# Sequence determinants of a nanobody interface with Sequestosome-1

Sequestosome-1, also called p62, is an adaptor protein that delivers ubiquitinated cargo for autophagy. The site examined here comprised a helical face and its neighbouring strand and loops.

Target sequence: GPHMSLTVKAYLLGKEDAAREIRRFSFCCSPEPEAEAEAAAGPGPCERLLSRVAALFPALRPGGFQAHYRAERGDLVAFSSDEELTMAMSYVKDDIFRIYIKEK

Starting nanobody sequence: EVQLVESGGGLVQPGGSLTLSCAASGSISSVLVTSWYRQAPGKKRELVAGILNAGVTGFMDSVKGRFTISRDNAKNSVYLQMNSLRAEDTAVYYCAALAASDLAKKYWGQGTLVTVSS

Predicted complex (target, then binder):
């Protein structure tokens, strides 16, 4: 089908980057359907992803957190744009997109 | 079952340009993200650029403004346009793809050598 999804495992980090809460969800990053016809006016994939994170974690508010991915050296790299999300998704392994959330 | 074939590498002088191609063949029905990595001698492989199925692109900082990436869905191919090449861009460039139908597996090409030298 035209819809593609990716399992996201989101880690809400606390003190010393210890995980406080972990949630898993499916995220559809596909542009294919009628949503692409309206995509010029709608939110891009990064905004859609972060909105889902805000909705799933009771402790988070929109704009009150920063998402990160783990790069090849093990460092956490912030992402907040579609361009940065594209790089983050290049690090997906074992069909799980792992993201790390820090409250602001 | 999925094959990626890179081409377009070669020898170029500093300041020159090259276009790399990555053609997918085999059984991939669609690709979530196609990426270019590079590995210079004695260095770890590094992510250079990526393009999502939706066409959104991303780049490592050192190549922003010099490299562009595009996709031709009819040919199931991704292109890396490299401009203003520098000696430090010398590396074997690899295409990688994360397939939607097999998210447990990332597919890799065999690589194409780019040498930037006077």
């Amino acid at each position: 089908g035209p819809h593609m999804s990716l399992t996201v495992k989101a880690y809400l980090l606390g003190k010393e980057d210890a995980a406080r809460e972990i949630r898993r969800f499916s995220f559809c990053c596909s542009p294919e359907p009628e949503a692409e016809a309206e995509a010029a006016a709608g939110p891009g994939p990064c905004e859609r992803l972060l909105s889902r994170v805000a909705a799933l974690f009771p402790a988070l508010r929109p704009g009150g957190f920063q998402a990160h991915y783990r790069a090849e050296r093990g460092d956490l790299v912030a992402f907040s744009s579609d361009e940065e999300l594209t790089m983050a998704m290049s690090y997906v392994k074992d069909d799980i997109f792992r993201i790390y959330i820090k409250e602001k | 079952e999925v094959q990626l074939v890179e081409s377009g590498g070669g020898l170029v002088q500093p300041g020159g340009s090259l276009t790399l191609s990555c053609a997918a063949s085999g059984s991939i029905s669609s690709v979530l993200v196609t990426s270019w990595y590079r590995q210079a001698p004695g260095k770890k492989r590094e992510l250079v650029a990526g393009i999502l199925n939706a066409g959104v692109t991303g780049f490592m900082d050192s190549v922003k403004g010099r490299f562009t990436i595009s996709r031709d869905n009819a040919k199931n191919s991704v292109y890396l346009q490299m401009n203003s090449l520098r000696a430090e861009d010398t590396a074997v460039y690899y295409c990688a793809a994360l397939a939607a139908s097999d998210l447990a597996k990332k597919y890799w090409g065999q690589g194409t050598l780019v040498t930037v030298s006077s």

Residues were numbered sequentially along each chain, without an antibody scheme. The target's helical face ran from Asp82 to Tyr91, with Val92, Asp95, Met4 to Leu6 and Cys29 to Pro31 nearby. The nanobody met it with its framework and three binding loops, CDR1 to CDR3. All structures and all effects of substitutions were inferred from computational prediction, and none was measured.

## Trial 1. Ser30→Asn and Thr57→His

Ser30 in CDR1 rested on target Met4, while Thr57 in CDR2 grazed target Glu83 and Thr86. Placed in the starting design, the substitutions left predicted binding about where it was, and were not kept. Both new side chains made the same contacts as the old, suggesting that these positions had room for larger polar groups.

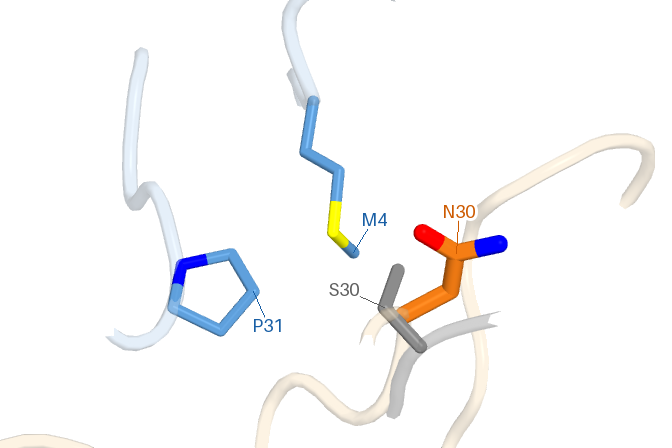
Ser30→Asn is shown with the old side chain in gray, the new one in orange, and target Met4 and Pro31 in blue. These views use one predicted model apiece and draw its polar contacts as dashes; a bond that most other predictions lack is treated as absent in the text.

## Trial 2. Leu52→Ser

Leu52 in CDR2 lay against target Thr86 and Met89. Set against the starting design, the serine variant was predicted to bind more strongly, and became the best design so far. Ser52 only brushed target Thr86, but binder Leu32 now reached target Met89 and binder Lys106 gained a hydrogen bond to the backbone of target Val92. Removing bulk probably let the surfaces settle together, although it also brought binder Glu46 near the like-charged target Glu72.

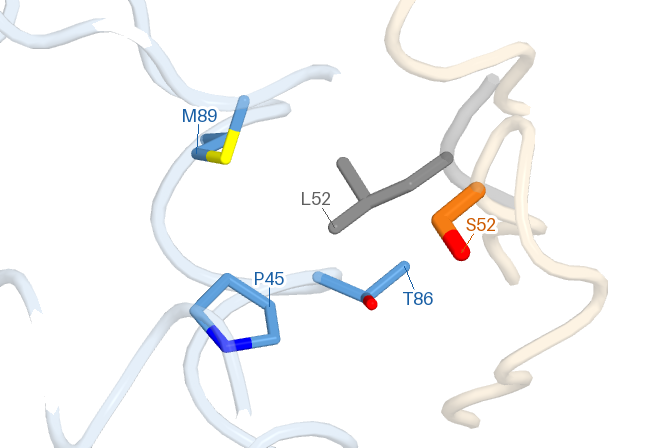
Leu52→Ser is shown with target Pro45, Thr86 and Met89.

## Trial 3. Val33→Gln and Ser35→Gln

In CDR1, Val33 packed against target Met89 and Ser35 hydrogen-bonded to target Ser90. Compared with the best design so far, the pair was predicted to reduce affinity greatly, and was discarded. No reliable binding geometry emerged. The long glutamines may not have fitted against the helix, though neither could be blamed individually.

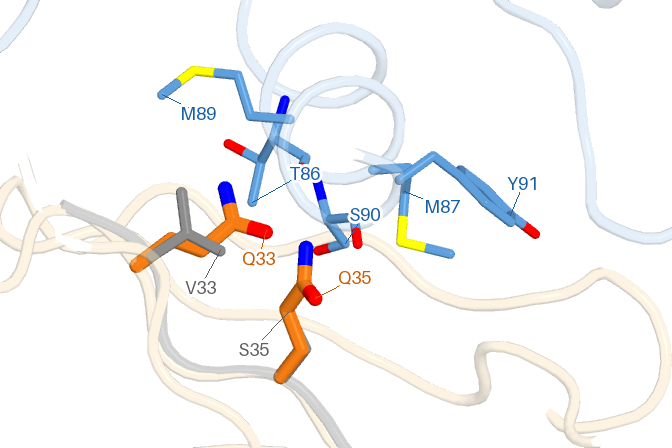
Val33→Gln and Ser35→Gln are laid onto the earlier pose, beside target Thr86, Met89 and Ser90.

## Trial 4. Phe59→Tyr

Phe59 in CDR2 made marginal contact with target Met87. With the best design so far as the baseline, tyrosine kept predicted affinity about level, and was not adopted. The contact remained marginal, so the added hydroxyl apparently found no useful partner.

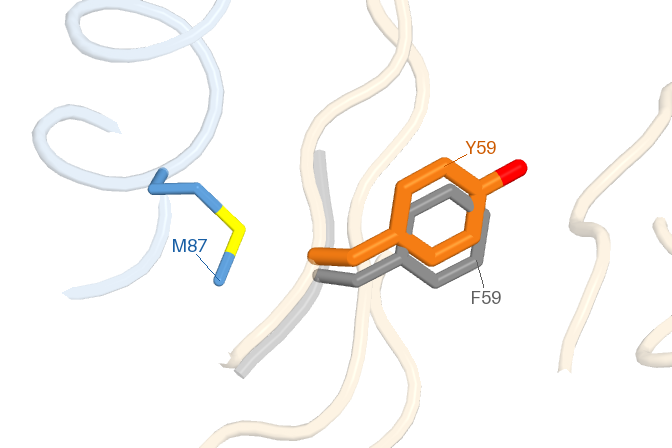
Phe59→Tyr is shown beside target Met87.

## Trial 5. Gly50→Asn and Gly58→Ile

Both CDR2 glycines lightly touched the helix, Gly50 at target Thr86 and Met87, and Gly58 at target Glu83 and Met87. The variant was modelled as engaging the target far less strongly than the best design so far, and was dropped. It could not be placed with confidence, plausibly because one or both new side chains occupied space the helix needed.

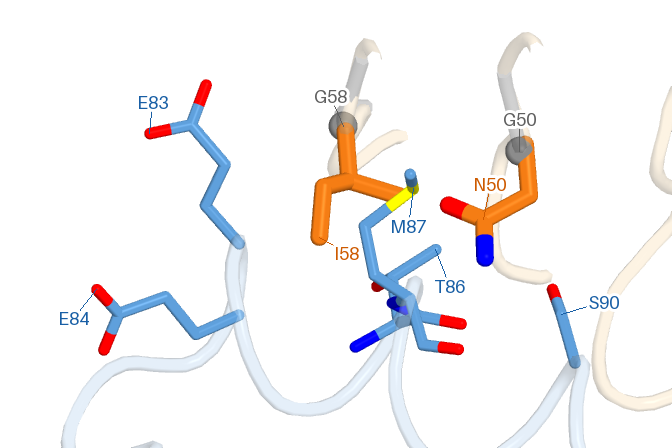
Gly50→Asn and Gly58→Ile are laid onto the earlier pose, near target Glu83, Thr86 and Met87.

## Trial 6. Leu32→Ser and Leu98→Val

Leu32 in CDR1 packed against target Met4, Cys29 and Met89, and Leu98 in CDR3 against target Val92. Introduced into the best design so far, the substitutions shifted predicted binding unfavorably, and both leucines stayed. Ser32 merely skimmed the hydrophobic patch. Val98 still met target Val92, but binder Lys106 lost its hydrogen bond to that residue's backbone. Reduced nonpolar packing was a likely cause, with each substitution's share unresolved.

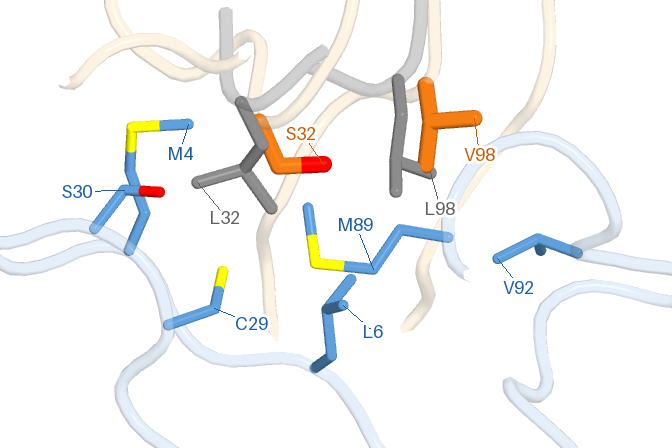
Leu32→Ser and Leu98→Val are shown with target Met4, Leu6, Cys29, Met89 and Val92.

## Trial 7. Phe59→His

Phe59, at the edge of target Met87, was next exchanged for a smaller, more polar ring. Against the best design so far, predicted binding was roughly equivalent, and phenylalanine remained. Histidine touched the methionine just as lightly. Together with the tyrosine result, this suggested that ring polarity mattered little here.

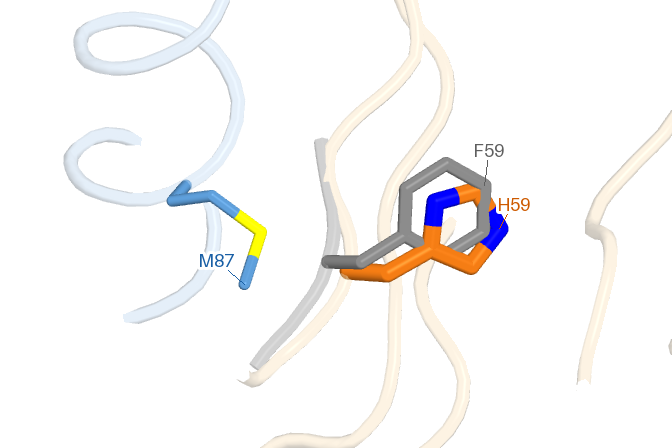
Phe59→His is shown beside target Met87.

## Trial 8. Ala100→Val and Leu103→Ser

In CDR3, Ala100 rested on target Met4 and Leu103 grazed target Ser5. Compared with the best design so far, the pair was predicted to enhance affinity, and both were carried forward. Val100 contacted target Met4 and Ser5, while Ser103 settled against target Asp95. Valine offered more nonpolar surface, and serine plausibly suited an acidic neighbour better than leucine; either could have supplied the gain.

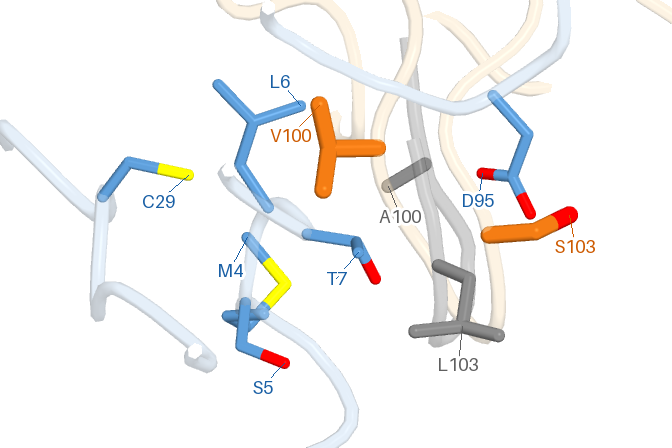
Ala100→Val and Leu103→Ser are shown with target Met4, Ser5 and Asp95.

## Trial 9. Ala104→Asn

Ala104 in CDR3 lay against target Asp95 and hydrogen-bonded to it through its own backbone. Relative to the best design so far, asparagine lowered predicted affinity sharply, and was rejected. No dependable pose was obtained. A backbone hydrogen bond requires close approach, which the larger side chain may have prevented.

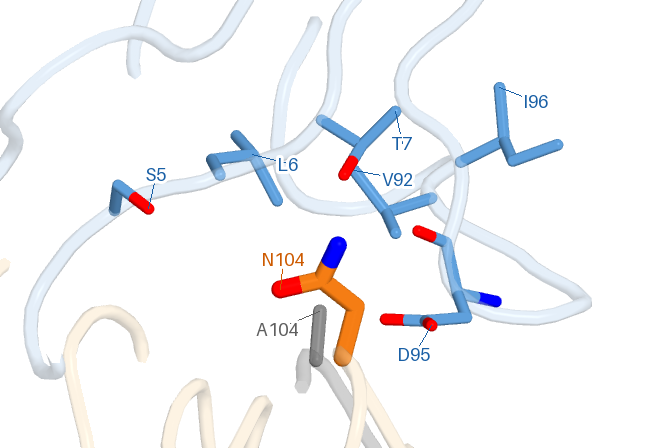
Ala104→Asn is laid onto the earlier pose, near target Leu6, Val92 and Asp95.

## Trial 10. Val56→His and Lys106→Ile

Val56 in CDR2 packed against target Asp82 and Glu83, and Lys106 in CDR3 hydrogen-bonded to the backbone of target Ser90 and Val92. The variant was predicted to engage the target much less strongly than the best design so far, and was set aside. It adopted a different pose, with His56 hydrogen-bonded to the backbone of target Gly42 and resting on target Pro43, and Ile106 against target Thr86, Met89 and Ser90. Isoleucine's side chain cannot donate hydrogen bonds, which may have released the original pose, although histidine could also have contributed.

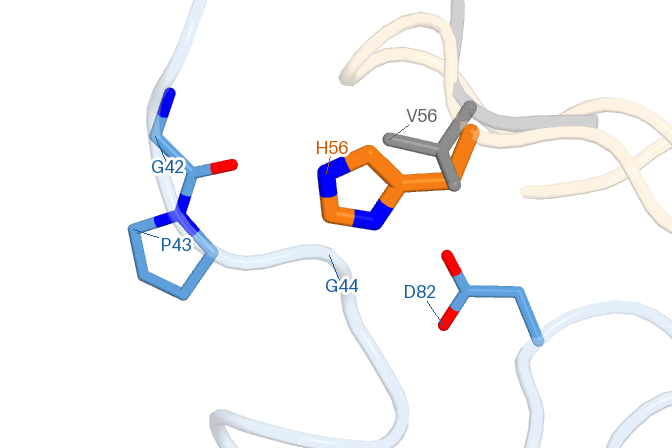
Val56→His is shown with the old binder laid onto the new pose, near target Gly42, Pro43 and Asp82.

## Trial 11. Ser101→Thr

Ser101 in CDR3 had only a glancing contact with target His3. Threonine, placed in the best design so far, shifted computed binding unfavorably, and was not kept. It made no consistent target contact, and binder Ala104 lost its packing against target Asp95. The branched side chain may therefore have acted indirectly, by altering the loop's shape.

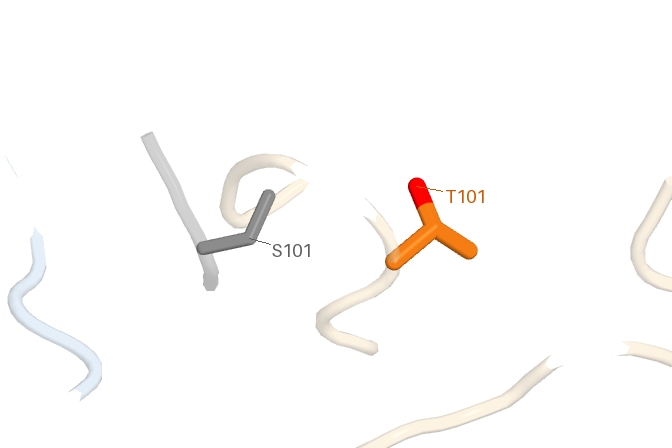
Ser101→Thr is shown with the old binder laid onto the new pose and no target residue close enough to draw.

## Trial 12. Gly58→Val

Gly58, which lightly touched target Glu83 and Met87, was now substituted alone. Against the best design so far, predicted binding was far weaker, and glycine stayed. Val58 packed against target Glu83, Thr86 and Met87, and distant contacts rearranged: binder Leu98 and Ala104 reached target Leu6, while binder Lys105 replaced Ala104 against target Asp95. Despite these new contacts, valine probably wedged the binder out of its preferred seating, consistent with the earlier variant containing Ile58.

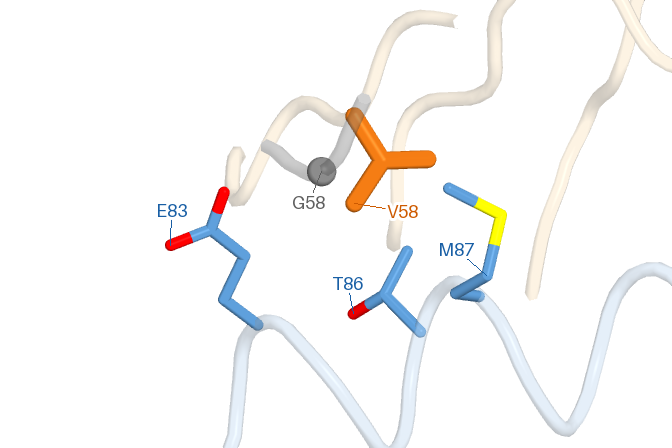
Gly58→Val is shown with target Glu83, Thr86 and Met87.

## Trial 13. Leu98→Ala and Ser101→Thr

Leu98 now lay against target Met89 and Val92, while Ser101 brushed target His3. Compared with the best design so far, the pair was predicted to reduce affinity greatly, and was discarded. The pose shifted, and neither new residue held a target contact. Since Ser101→Thr alone had cost less, the additional loss pointed to the hydrophobic packing of Leu98.

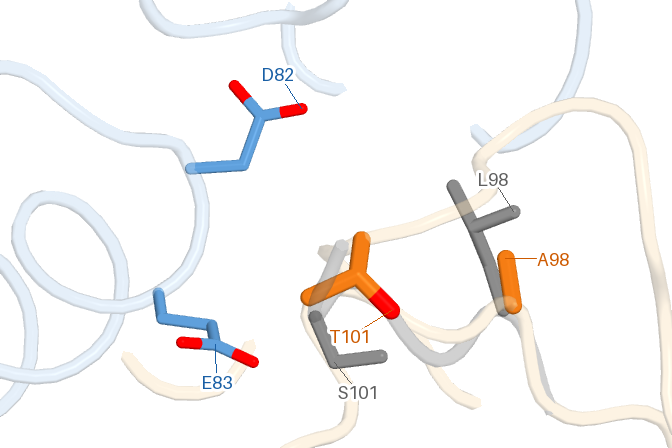
Leu98→Ala and Ser101→Thr are shown with the old binder laid onto the new pose, near target Asp82 and Glu83.

## Trial 14. Ser35→Asp and Val100→Thr

Ser35 hydrogen-bonded to target Ser90, and Val100 rested on target Met4 and Ser5. With the best design so far as the baseline, the substitutions lowered expected affinity severely, and were not adopted. The binding geometry became uncertain. Burying a charge at position 35 could have been costly, as could presenting a hydroxyl to the methionine, but these effects were not separated.

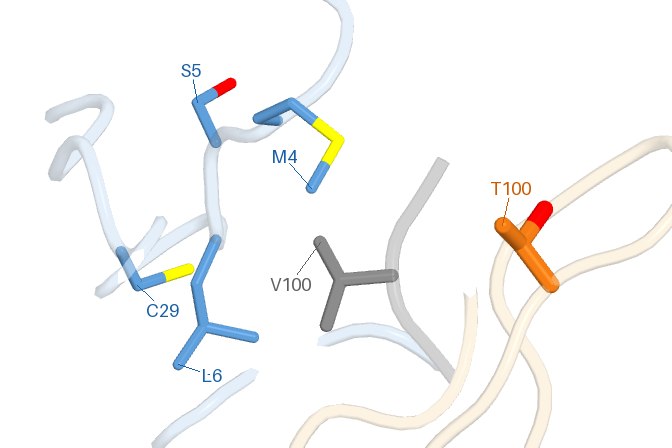
Val100→Thr is laid onto the earlier pose, near target Met4, Ser5, Leu6 and Cys29.

## Trial 15. Val56→Leu and Ala104→Lys

Val56 contacted target Asp82 and Glu83, while Ala104 held target Asp95 through packing and a backbone hydrogen bond. The variant was modelled as engaging the target far less strongly than the best design so far, and was dropped. No trustworthy pose resulted, although lysine offered a charge complementary to the aspartate. Crowding at position 104 would fit the asparagine result, but a contribution from Leu56 could not be excluded.

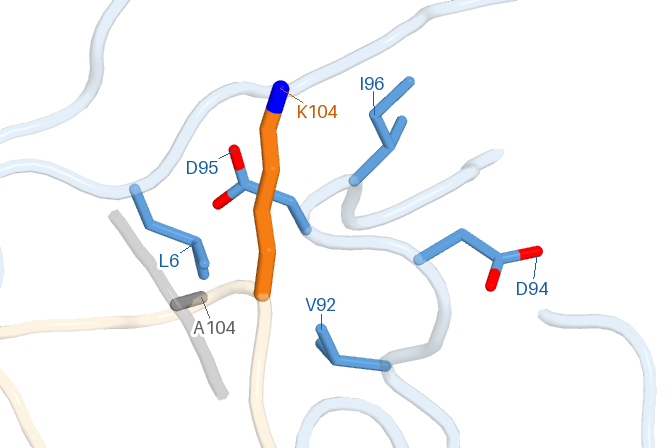
Ala104→Lys is laid onto the earlier pose, near target Leu6, Asp94 and Asp95.

## Trial 16. Ala54→Val

Ala54 in CDR2 sat against target Pro31. In the best design so far, valine shifted predicted binding unfavorably, so alanine was retained. Although larger, Val54 scarcely touched the proline, and binder Glu46 moved away from target Glu72. Separating like charges should help, so the loss may have reflected a poorer fit around the branched side chain.

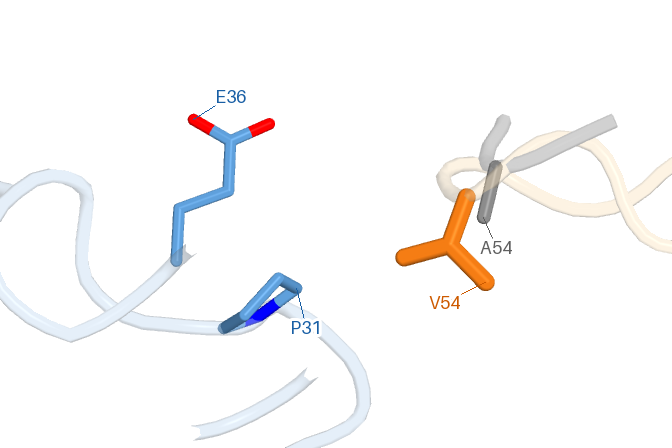
Ala54→Val is shown with target Pro31 and Glu36.

## Trial 17. Ser52→Asp and Ser103→Gly

Ser52 grazed target Thr86, and Ser103 lay against target Asp95. Set beside the best design so far, the variant was about equivalent in predicted binding, and both serines stayed. Asp52 and Gly103 touched those respective partners only lightly. Unless opposing effects cancelled, serine itself was not essential at either position, and avoiding leucine's bulk may have mattered more.

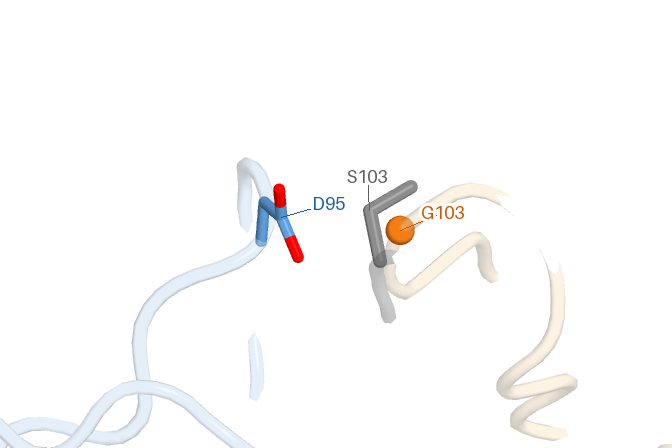
Ser103→Gly is shown beside target Asp95.

## Trial 18. Leu32→Phe

Leu32 at this stage packed against target Cys29 and Met89. Compared with the best design so far, phenylalanine was predicted to reduce affinity greatly, and was rejected. The ring kept target Cys29 but contacted target Ser5 instead of Met89. Alongside the variant containing Ser32, this suggested a patch that selected for size and shape as well as hydrophobicity.

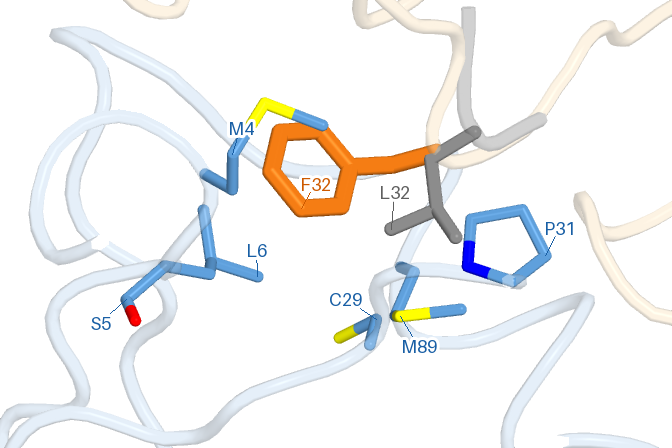
Leu32→Phe is shown with target Met4, Ser5, Cys29 and Met89.

## Trial 19. Ile28→Val and Thr57→Ala

Ile28 in CDR1 had no persistent target contact, and Thr57 only brushed target Glu83. With the best design so far as the baseline, the pair raised predicted affinity, and both were kept. Their own contacts were unchanged, but the backbone of binder Val56 gained a hydrogen bond to target Thr86, while binder Leu32 lost its packing against target Met89. A small loop adjustment might explain the gain, which could not be assigned to either substitution.

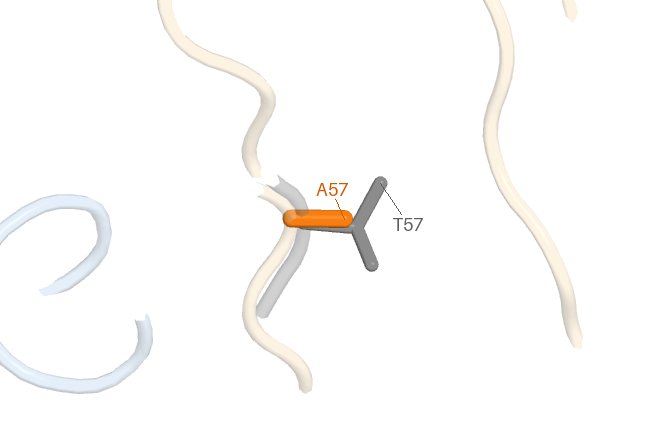
Thr57→Ala is shown with no target residue close enough to draw.

## The resulting design and the target's preferences

The best design overall carried Ile28→Val, Leu52→Ser, Thr57→Ala, Ala100→Val and Leu103→Ser. It was predicted to bind far better than the start, through a confidently modelled interface.

Final sequence: EVQLVESGGGLVQPGGSLTLSCAASGSVSSVLVTSWYRQAPGKKRELVAGISNAGVAGFMDSVKGRFTISRDNAKNSVYLQMNSLRAEDTAVYYCAALAVSDSAKKYWGQGTLVTVSS

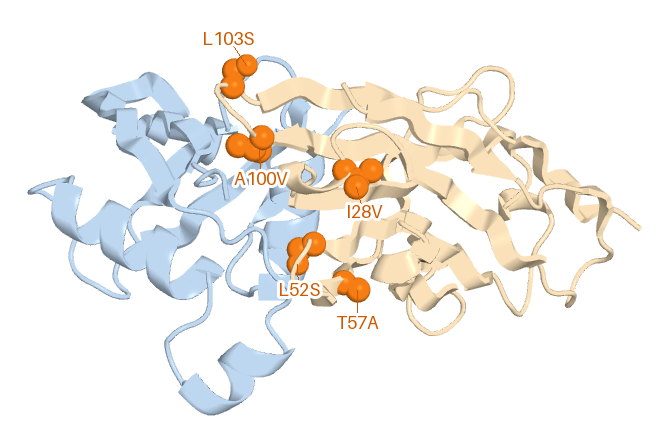
The whole final complex is shown with the target in pale blue, the binder in pale orange, and side chains that differ from the start as orange spheres.

The predictions favored a polar core, in which binder Ser35 hydrogen-bonded to target Ser90, framework Tyr37 to that residue's backbone, and binder Lys106 to the backbone of target Ser90 and Val92. Medium-sized aliphatic binder residues surrounded it: Leu32 on target Met4 and Cys29, Val33 on target Met89, Leu47 on target Met87, Ser90 and Tyr91, Val56 on target Asp82 and Glu83, Leu98 on target Val92, and Val100 on target Met4.

Elsewhere in the binder, they favored small residues: glycine at 58, alanine at 54 and 104, serine at 101 and a short polar side chain at 52. Paired substitutions suggested, less firmly, glycine at 50 and a small residue at 103, while positions 30 and 59 tolerated the changes tried. The predictions disfavored added bulk facing the target helix or target Asp95, phenylalanine at binder position 32, and variants that shortened Leu98 or replaced the hydrogen-bonding side chains of binder Ser35 or Lys106.